# Fitting a two-helix minibinder to the surface of UreE

The binder covers a patch of the urease accessory protein UreE, from Pseudomonadota, where a short helix lies beside several strands and their connecting loops. The patch mixes hydrophobic side chains with charged ones.

Target sequence: MLTISKLIPQGQGLAPVLLRRASTMELDWDVRQKSRFEATDSAGRQLGVFLPRGTVVRGGDVLVAEDGSLVKVDAAPQPVLRITPCSSHGTAFDLTRAAYHLGNRHVPIELKPDHLKIEPDHVLADMLRAMHLTVLAVNEPFEPENGAYATGGHAHDHDGEPEHVHGPGCQHAH

Starting design, a minibinder of 64 residues: GGMTPRERRRYNPLARRFARLQAAKDRAEAVPGNSRRKVARVDELLRAMAVIANKMVALVLKNQ

Structure prediction before any mutation:
């Protein structure tokens, strides 16, 4: 089994001719938040990924196998809630307010100027709709923001969040 | 950070060599059939490309 121990964020600095040769690997967020996993690339190779602890893999990142071959990561579409301002009277500030309340609940959030995404949760969906946001269940890539202590910070707190399991594999207090 | 000018001067020629080898490999693959001669030529070009690619990747990793 070929191994990968290096990652080039977003393939930065790689010549286009190298990127065109790269195989691809489609991974959802549950896998991409791990630093160690096994997966198969588009060439049918089984690869063992062993990145430094705390490394998170994003769509567009390039993995470097021990033989020097490159594997471009694609973020797999997955079930998410896509949250946008109300089309009639919503404003961008509605998203800011939603992100504040979701952050207080320790929810992993994809933050963009025009939308938020979270993992499916009917209680949160109801809360967001009561805040006059449009909430749609869709199948799209998920790239939640890093926490303030994404790698080695003093993450205190309780291990994880009590409400429900946070989506992405963190062993919090549930 | 990006590469230094000295590193860029090493990297850019490698990228041009890689592109030329890839064009030669594509031309060899386009020949009809799968003679032993064609397969051997394609394999030779792929191995040469891998050597160049490894040098280019090493330069990128050094500047992470």
């Amino acid at each position: 089994m070929l191994t990968i121990s290096k990652l080039i964020p977003q393939g930065q600095g790689l010549a286009p001719v190298l990127l065109r040769r790269a195989s691809t690997m489609e991974l959802d967020w549950d896998v991409r938040q791990k630093s160690r996993f096994e997966a198969t690339d588009s060439a049918g190779r089984q690869l063992g990924v062993f990145l430094p602890r705390g490394t998170v893999v994003r769509g567009g990142d390039v993995l470097v196998a021990e033989d020097g071959s490159l594997v471009k990561v694609d973020a797999a579409p997955q079930p998410v809630l896509r949250i946008t301002p109300c089309s009639s009277h919503g404003t961008a500030f509605d998203l800011t307010r939603a992100a504040y309340h979701l952050g207080n609940r320790h929810v992993p959030i994809e933050l963009k100027p025009d939308h938020l995404k979270i993992e499916p949760d009917h209680v949160l969906a109801d809360m967001l709709r009561a805040m006059h946001l449009t909430v749609l269940a869709v199948n799209e890539p998920f790239e939640p923001e890093n926490g303030a202590y994404a790698t080695g910070g003093h993450a205190h707190d309780h291990d994880g969040e009590p409400e429900h399991v946070h989506g992405p594999g963190c062993q919090h207090a549930h | 950070g990006g590469m230094t000018p000295r590193e860029r001067r090493r990297y850019n020629p490698l990228a041009r060599r890689f592109a030329r080898l890839q064009a030669a490999k594509d031309r060899a693959e386009a020949v009809p059939g799968n003679s032993r001669r064609k397969v051997a030529r394609v394999d030779e070009l792929l191995r040469a490309m891998a050597v160049i690619a490894n040098k280019m990747v090493a330069l990128v990793l050094k500047n992470q």

All structures and effects on binding described here come from a structure prediction model, and none has been measured in a laboratory. Each mutant is made from and compared with the reference, the best design so far, which at first is the starting design. Mutations always refer to the binder.

## 1. F18Y and V60W

What happens when helix 1 gains a hydroxyl through F18Y and helix 2 a large ring through V60W?

Result: The pair is predicted to diminish binding. Neither the start nor the mutant can be placed reliably on the target, so contacts offer no explanation.

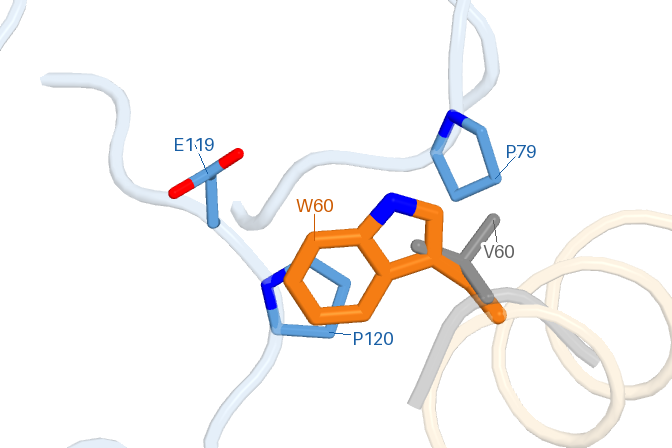
V60W is shown near target P79, E119 and P120, with the old binder laid onto the new pose, the old side chain gray, the new one orange and target residues blue. Only one of the repeated predictions is pictured each time, with dashes for its possible hydrogen bonds; the text counts only contacts that most of the models share.

## 2. F18M and M56F

How does the binder fare when F18M replaces a ring with a flexible chain and M56F does the opposite?

Result: Predicted binding diminishes. The pose remains uncertain, and this mutant alone cannot separate the two effects.

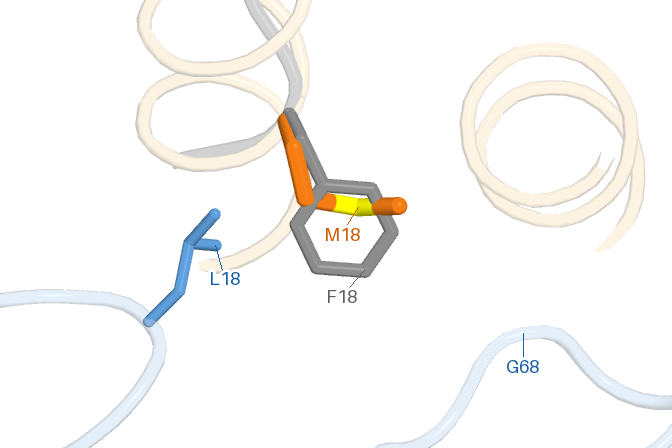
F18M appears with target L18 and G68, the old binder laid onto the new pose.

## 3. M56F

What does M56F, in helix 2, do by itself?

Result: It is predicted to diminish binding. A rigid ring may suit this position less well than methionine, although there is no dependable pose to show why.

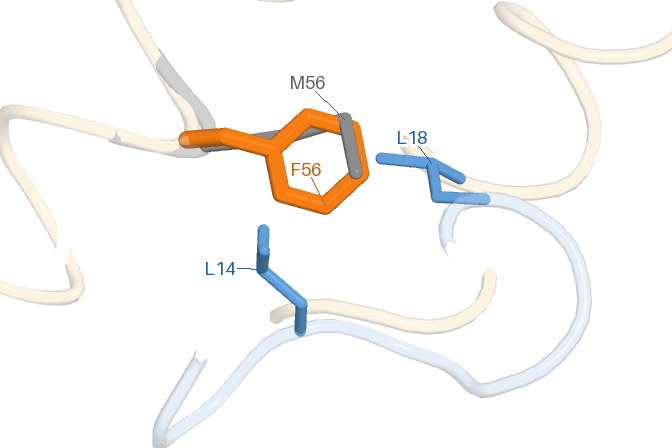
M56F appears with target L14 and L18, the old binder laid onto the new pose.

## 4. V60Q

What follows when V60Q puts a polar amide near the end of helix 2?

Result: Binding is expected to diminish. Lost hydrophobic character is a possible cause, but the binder's placement is too uncertain to confirm it.

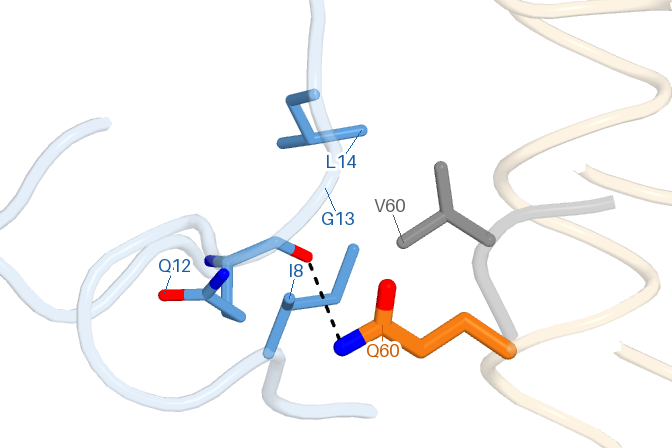
V60Q is drawn with target I8, Q12, G13 and L14.

## 5. Y11F and V60L

Y11F removes a hydroxyl from helix 1, and V60L lengthens a hydrophobic side chain in helix 2. What is their joint effect?

Result: These conservative mutations are predicted to diminish binding. With the pose still unresolved, the loss cannot be traced to either one.

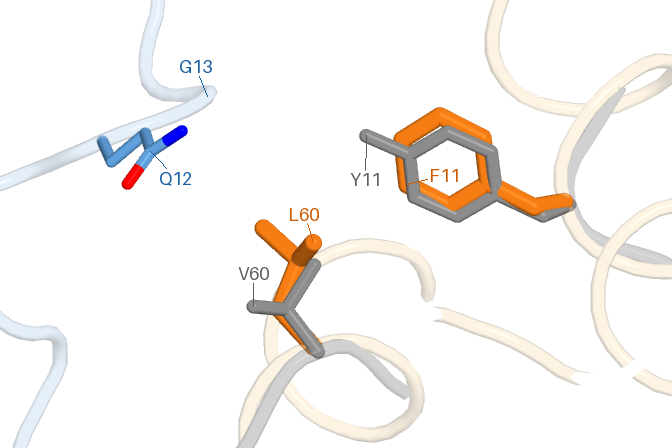
V60L and Y11F appear with target Q12 and G13, the old binder laid onto the new pose.

## 6. Q64W

What does Q64W do in the loop at the binder's very end?

Result: The tryptophan diminishes modelled binding. No trustworthy contacts are available to explain this, and the start remains the reference.

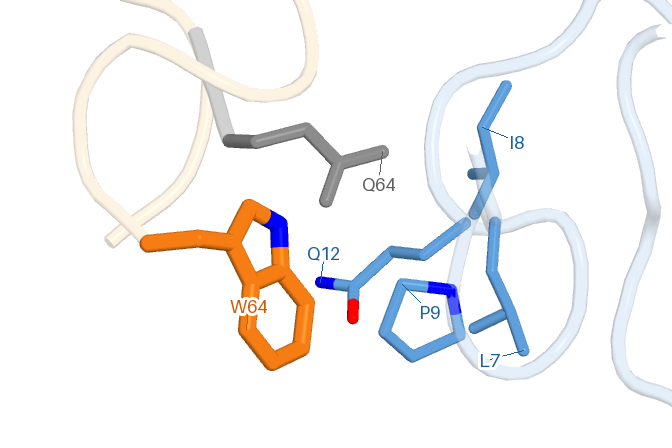
Q64W is drawn with target L7, I8, P9 and Q12.

## 7. F18M

What does F18M do by itself?

Result: It is predicted to boost binding, and this mutant becomes the reference. The binder now takes a well-defined pose, with its M18 resting against V17 and R21 on the target helix. Methionine may adapt to that surface more readily than phenylalanine. The loss in mutant 2 therefore points to M56F, which also did harm alone.

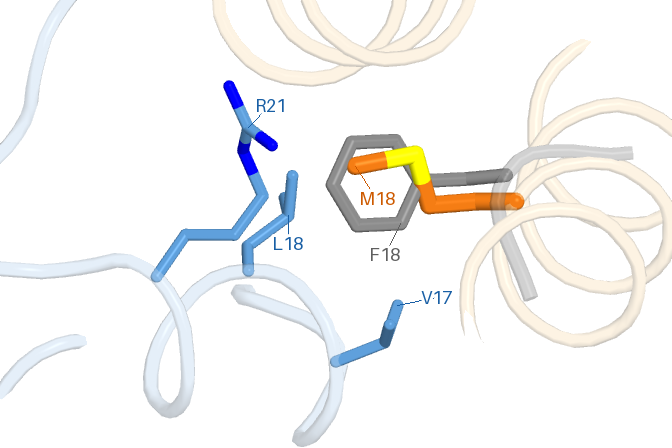
F18M is drawn with target V17, L18 and R21.

## 8. L61D

How does the design respond to L61D, which puts a negative charge near the end of helix 2?

Result: Predicted binding diminishes sharply. In the reference, binder L61 lies against K6, I8 and V64 on the target's strands, whereas the mutant has no reliable placement. Aspartate probably gives up hydrophobic contact and is costly to bury, even with a lysine nearby.

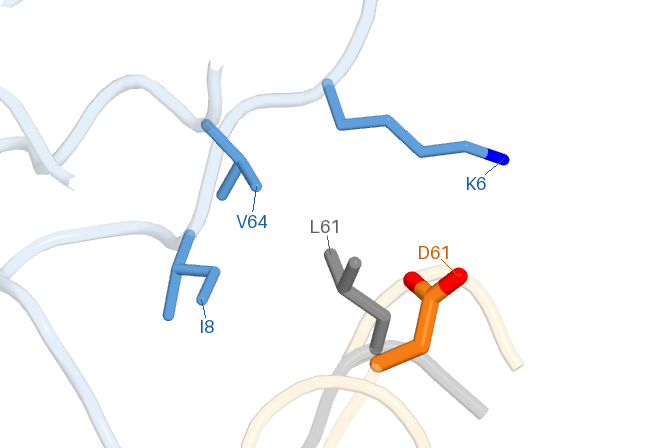
L61D appears with target K6, I8 and V64, the mutant laid onto the reference pose.

## 9. L61F and Q64M

What if L61F supplies an aromatic ring while Q64M makes the last residue nonpolar?

Result: The combination is predicted to diminish binding greatly. The pose becomes uncertain, where before binder L61 met the strands and Q64 hydrogen-bonded to the backbone of target L7. The ring may be too bulky, or the glutamine may be missed, and this mutant cannot tell which.

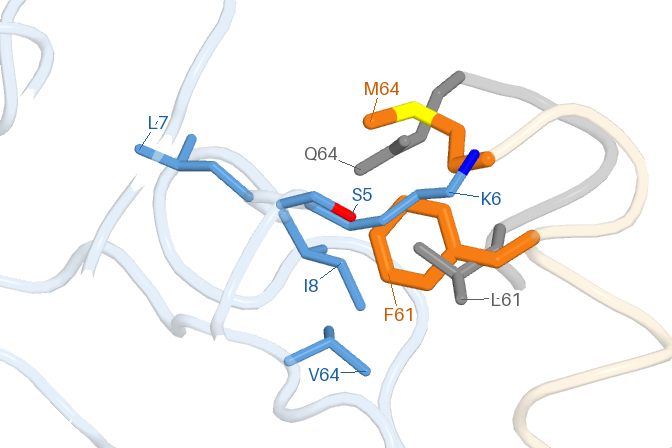
L61F and Q64M appear with target S5, K6, L7, I8 and V64, the mutant laid onto the reference pose.

## 10. M18F and V60K

What comes of restoring phenylalanine with M18F and adding a positive charge with V60K?

Result: Binding is expected to diminish steeply, and the defined pose is lost. M18F undoes the helpful mutation beside target V17 and R21, which could account for much of the drop. Binder V60 had touched target I8 and L14, a hydrophobic pair that probably suits lysine poorly.

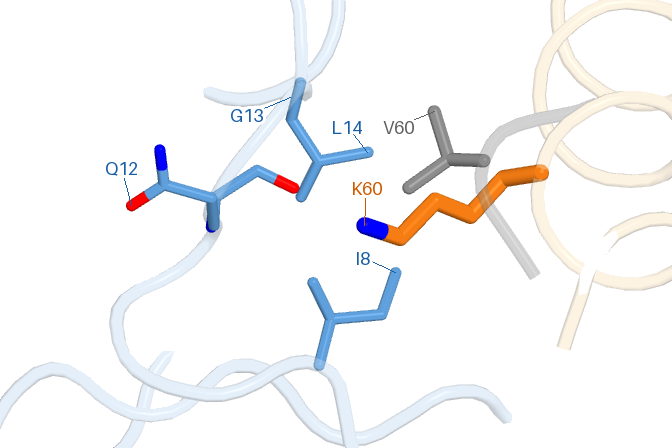
V60K appears with target I8, Q12, G13 and L14, the mutant laid onto the reference pose.

## 11. L61I

What is the effect of L61I, which exchanges leucine for its isomer?

Result: It is predicted to diminish binding, though less severely than L61D. The pose that set binder L61 against target K6, I8 and V64 is no longer secure. Isoleucine is similarly hydrophobic but branches closer to the backbone, which suggests that shape matters here.

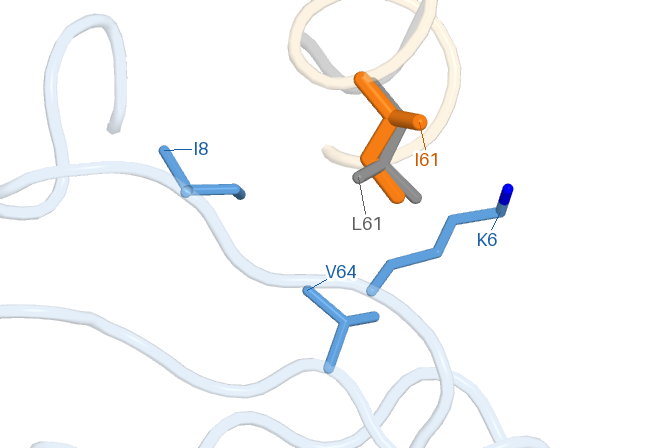
L61I is drawn with target K6, I8 and V64.

## 12. A15T

What happens when A15T adds a small, branched polar side chain to helix 1?

Result: Computed binding gets a boost, and A15T is carried forward. Threonine, like the alanine before it, only grazes target A15 and V17, so the contacts do not explain the gain.

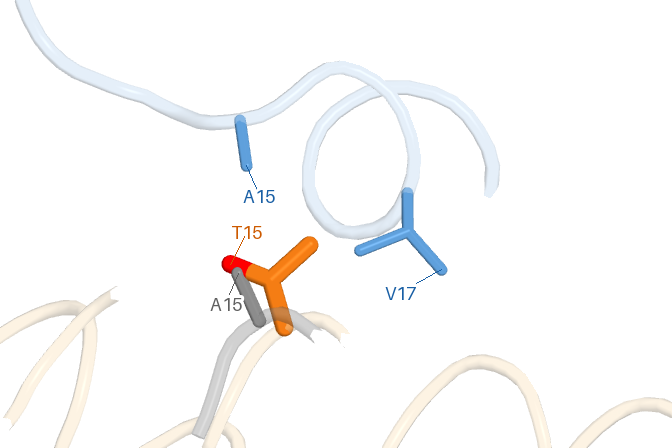
Binder mutation A15T is drawn with the target's A15 and V17.

## 13. M18Y and A53R

How do a tyrosine in helix 1, M18Y, and an arginine in helix 2, A53R, act together?

Result: They are predicted to boost binding greatly, and both enter the reference. Binder A53 merely brushed target L18 and R21. R53 lies along target L18, G68 and S69 and hydrogen-bonds to the backbone of D67 and G68. Arginine seems well suited to this spot, with a long stem for packing and a tip that donates hydrogen bonds.

Binder Y18 keeps methionine's contact with target V17 and trades R21 for L18. Around target R21, binder Q22 makes contact, M49 loses it, and K25 now brings its own positive charge close. The new hydrogen bonds are a plausible source of the gain, but neither mutation is tested alone.

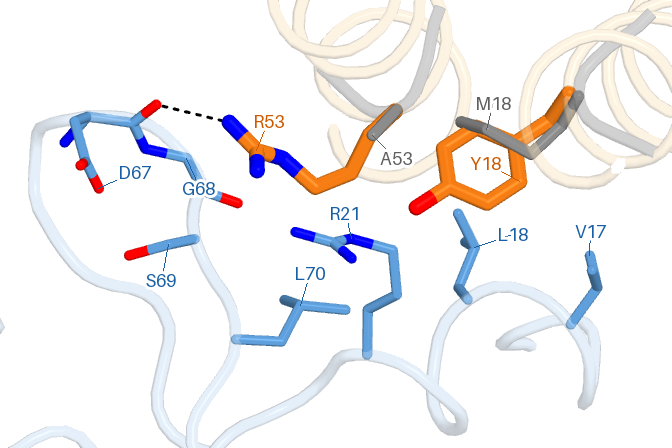
A53R and M18Y are drawn with target V17, L18, R21 and D67 through L70.

## 14. A19L and N54Q

What follows from lengthening one side chain on each helix, with A19L and N54Q?

Result: Modelled binding diminishes. Both positions had been at the fringe of the interface. Now binder L19 presses on target V17, Q54 hydrogen-bonds to the backbone of target D67, and M49 regains target R21. However, binder R53 loses its own bond to D67, and Q22 leaves R21. The new contacts may simply displace more useful ones.

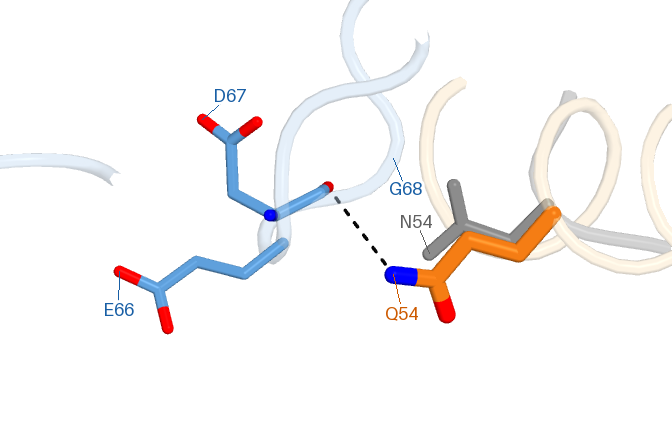
N54Q is drawn with target E66, D67 and G68.

## 15. V57R

What does another arginine, V57R, do one helical turn from binder R53?

Result: It is predicted to diminish binding drastically. Binder V57 sits against target V64 and L70, and with arginine there the binder has no dependable pose. A long, charged side chain probably cannot be accommodated on this hydrophobic part of the strands.

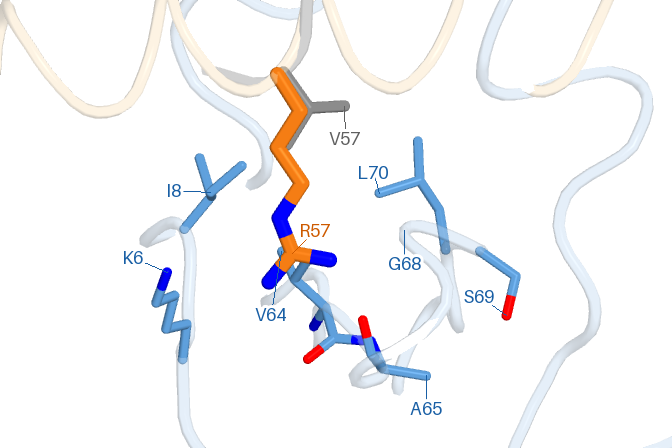
V57R appears with target residues including I8, V64 and L70, the mutant laid onto the reference pose.

## 16. Q22D and K25L

Q22D adds a negative charge to helix 1, and K25L removes a positive one. What is the outcome?

Result: The pair is predicted to boost binding and is kept. Binder Q22 simply leaned on target R21. D22 forms salt bridges with target R20 and R21, makes a backbone hydrogen bond to R21, and touches V17 and R20. Binder L25 nestles against R21, where K25 had placed a like charge.

Two unchanged binder residues also form salt bridges, D26 with both arginines and E29 with R21. Better charge matching is the likely explanation, although the share of each mutation is unknown.

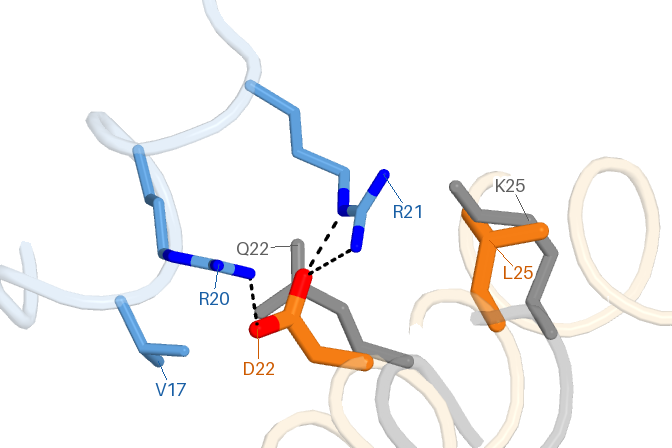
Q22D and K25L are drawn with target V17, R20 and R21.

## 17. D26E and N54W

What happens when D26E lengthens an acidic side chain in helix 1 and N54W adds a large ring to helix 2?

Result: Predicted binding is about the same, so the reference stands. Binder W54 covers target E66, D67 and G68 and hydrogen-bonds to the D67 backbone, where N54 had made only slight contact. Meanwhile, E26 lacks the salt bridges of D26, binder D22 loses its backbone bond to target R21, and R53 loses both its bond to target D67 and its contact with S69. Gains and losses may cancel.

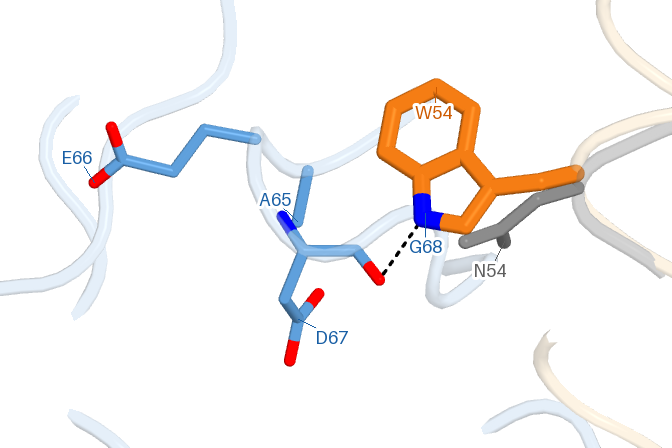
N54W is drawn with target A65, E66, D67 and G68.

## 18. K55A and A58V

How does the design respond when K55A shortens one side chain of helix 2 and A58V enlarges another?

Result: Binding is expected to stay essentially unchanged, and neither mutation is kept. Neither position holds a consistent contact with the target before or after, which fits the lack of effect.

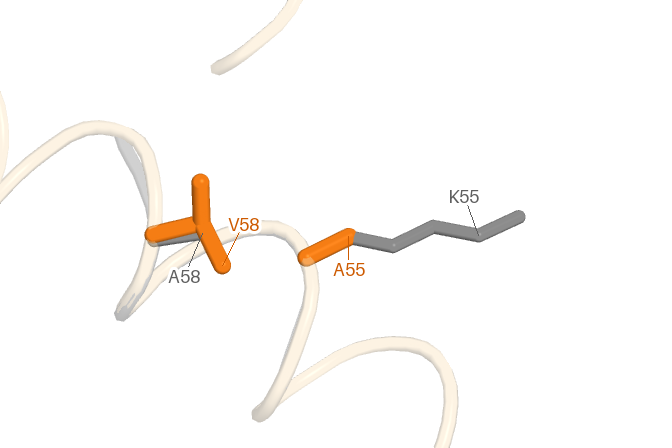
K55A and A58V are shown with no target residue close enough to draw.

## What this target wants from a binder

The best design overall is mutant 16, which differs from the start by A15T, F18Y, Q22D, K25L and A53R. Together these mutations are predicted to boost binding greatly, and the interface is modelled with confidence.

Final sequence: GGMTPRERRRYNPLTRRYARLDAALDRAEAVPGNSRRKVARVDELLRAMAVIRNKMVALVLKNQ

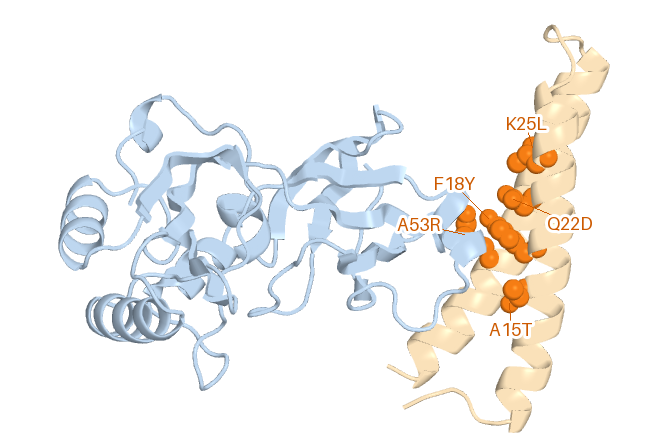
The whole final complex is shown with the target pale blue, the binder pale orange and the side chains that differ from the start as orange spheres.

On helix 1, the predictions favor acidic side chains facing target R20 and R21, supplied by binder D22, D26 and E29, with leucine rather than lysine at position 25. Binder Y18 covers target V17 and L18, although only methionine is shown in isolation to outdo phenylalanine there. Binder Y11 hydrogen-bonds to the backbone of target G13 and A15, and threonine is preferred to alanine at binder position 15 for no evident structural reason.

On helix 2, they favor an arginine at position 53 that reaches the backbone of target D67 and G68, followed by a row of nonaromatic hydrophobic side chains. Binder M56 meets target L18, V57 meets V64 and L70, V60 meets I8, G13 and L14, and L61 meets K6 and I8.

That row tolerates little, since every mutant that alters it has lower predicted binding. The predictions argue most clearly against arginine at 57 and aspartate at 61, and also against phenylalanine at 56, glutamine at 60 and even isoleucine at 61. Extra contacts at the edge of the interface bring no predicted benefit in the mutants where established ones are lost.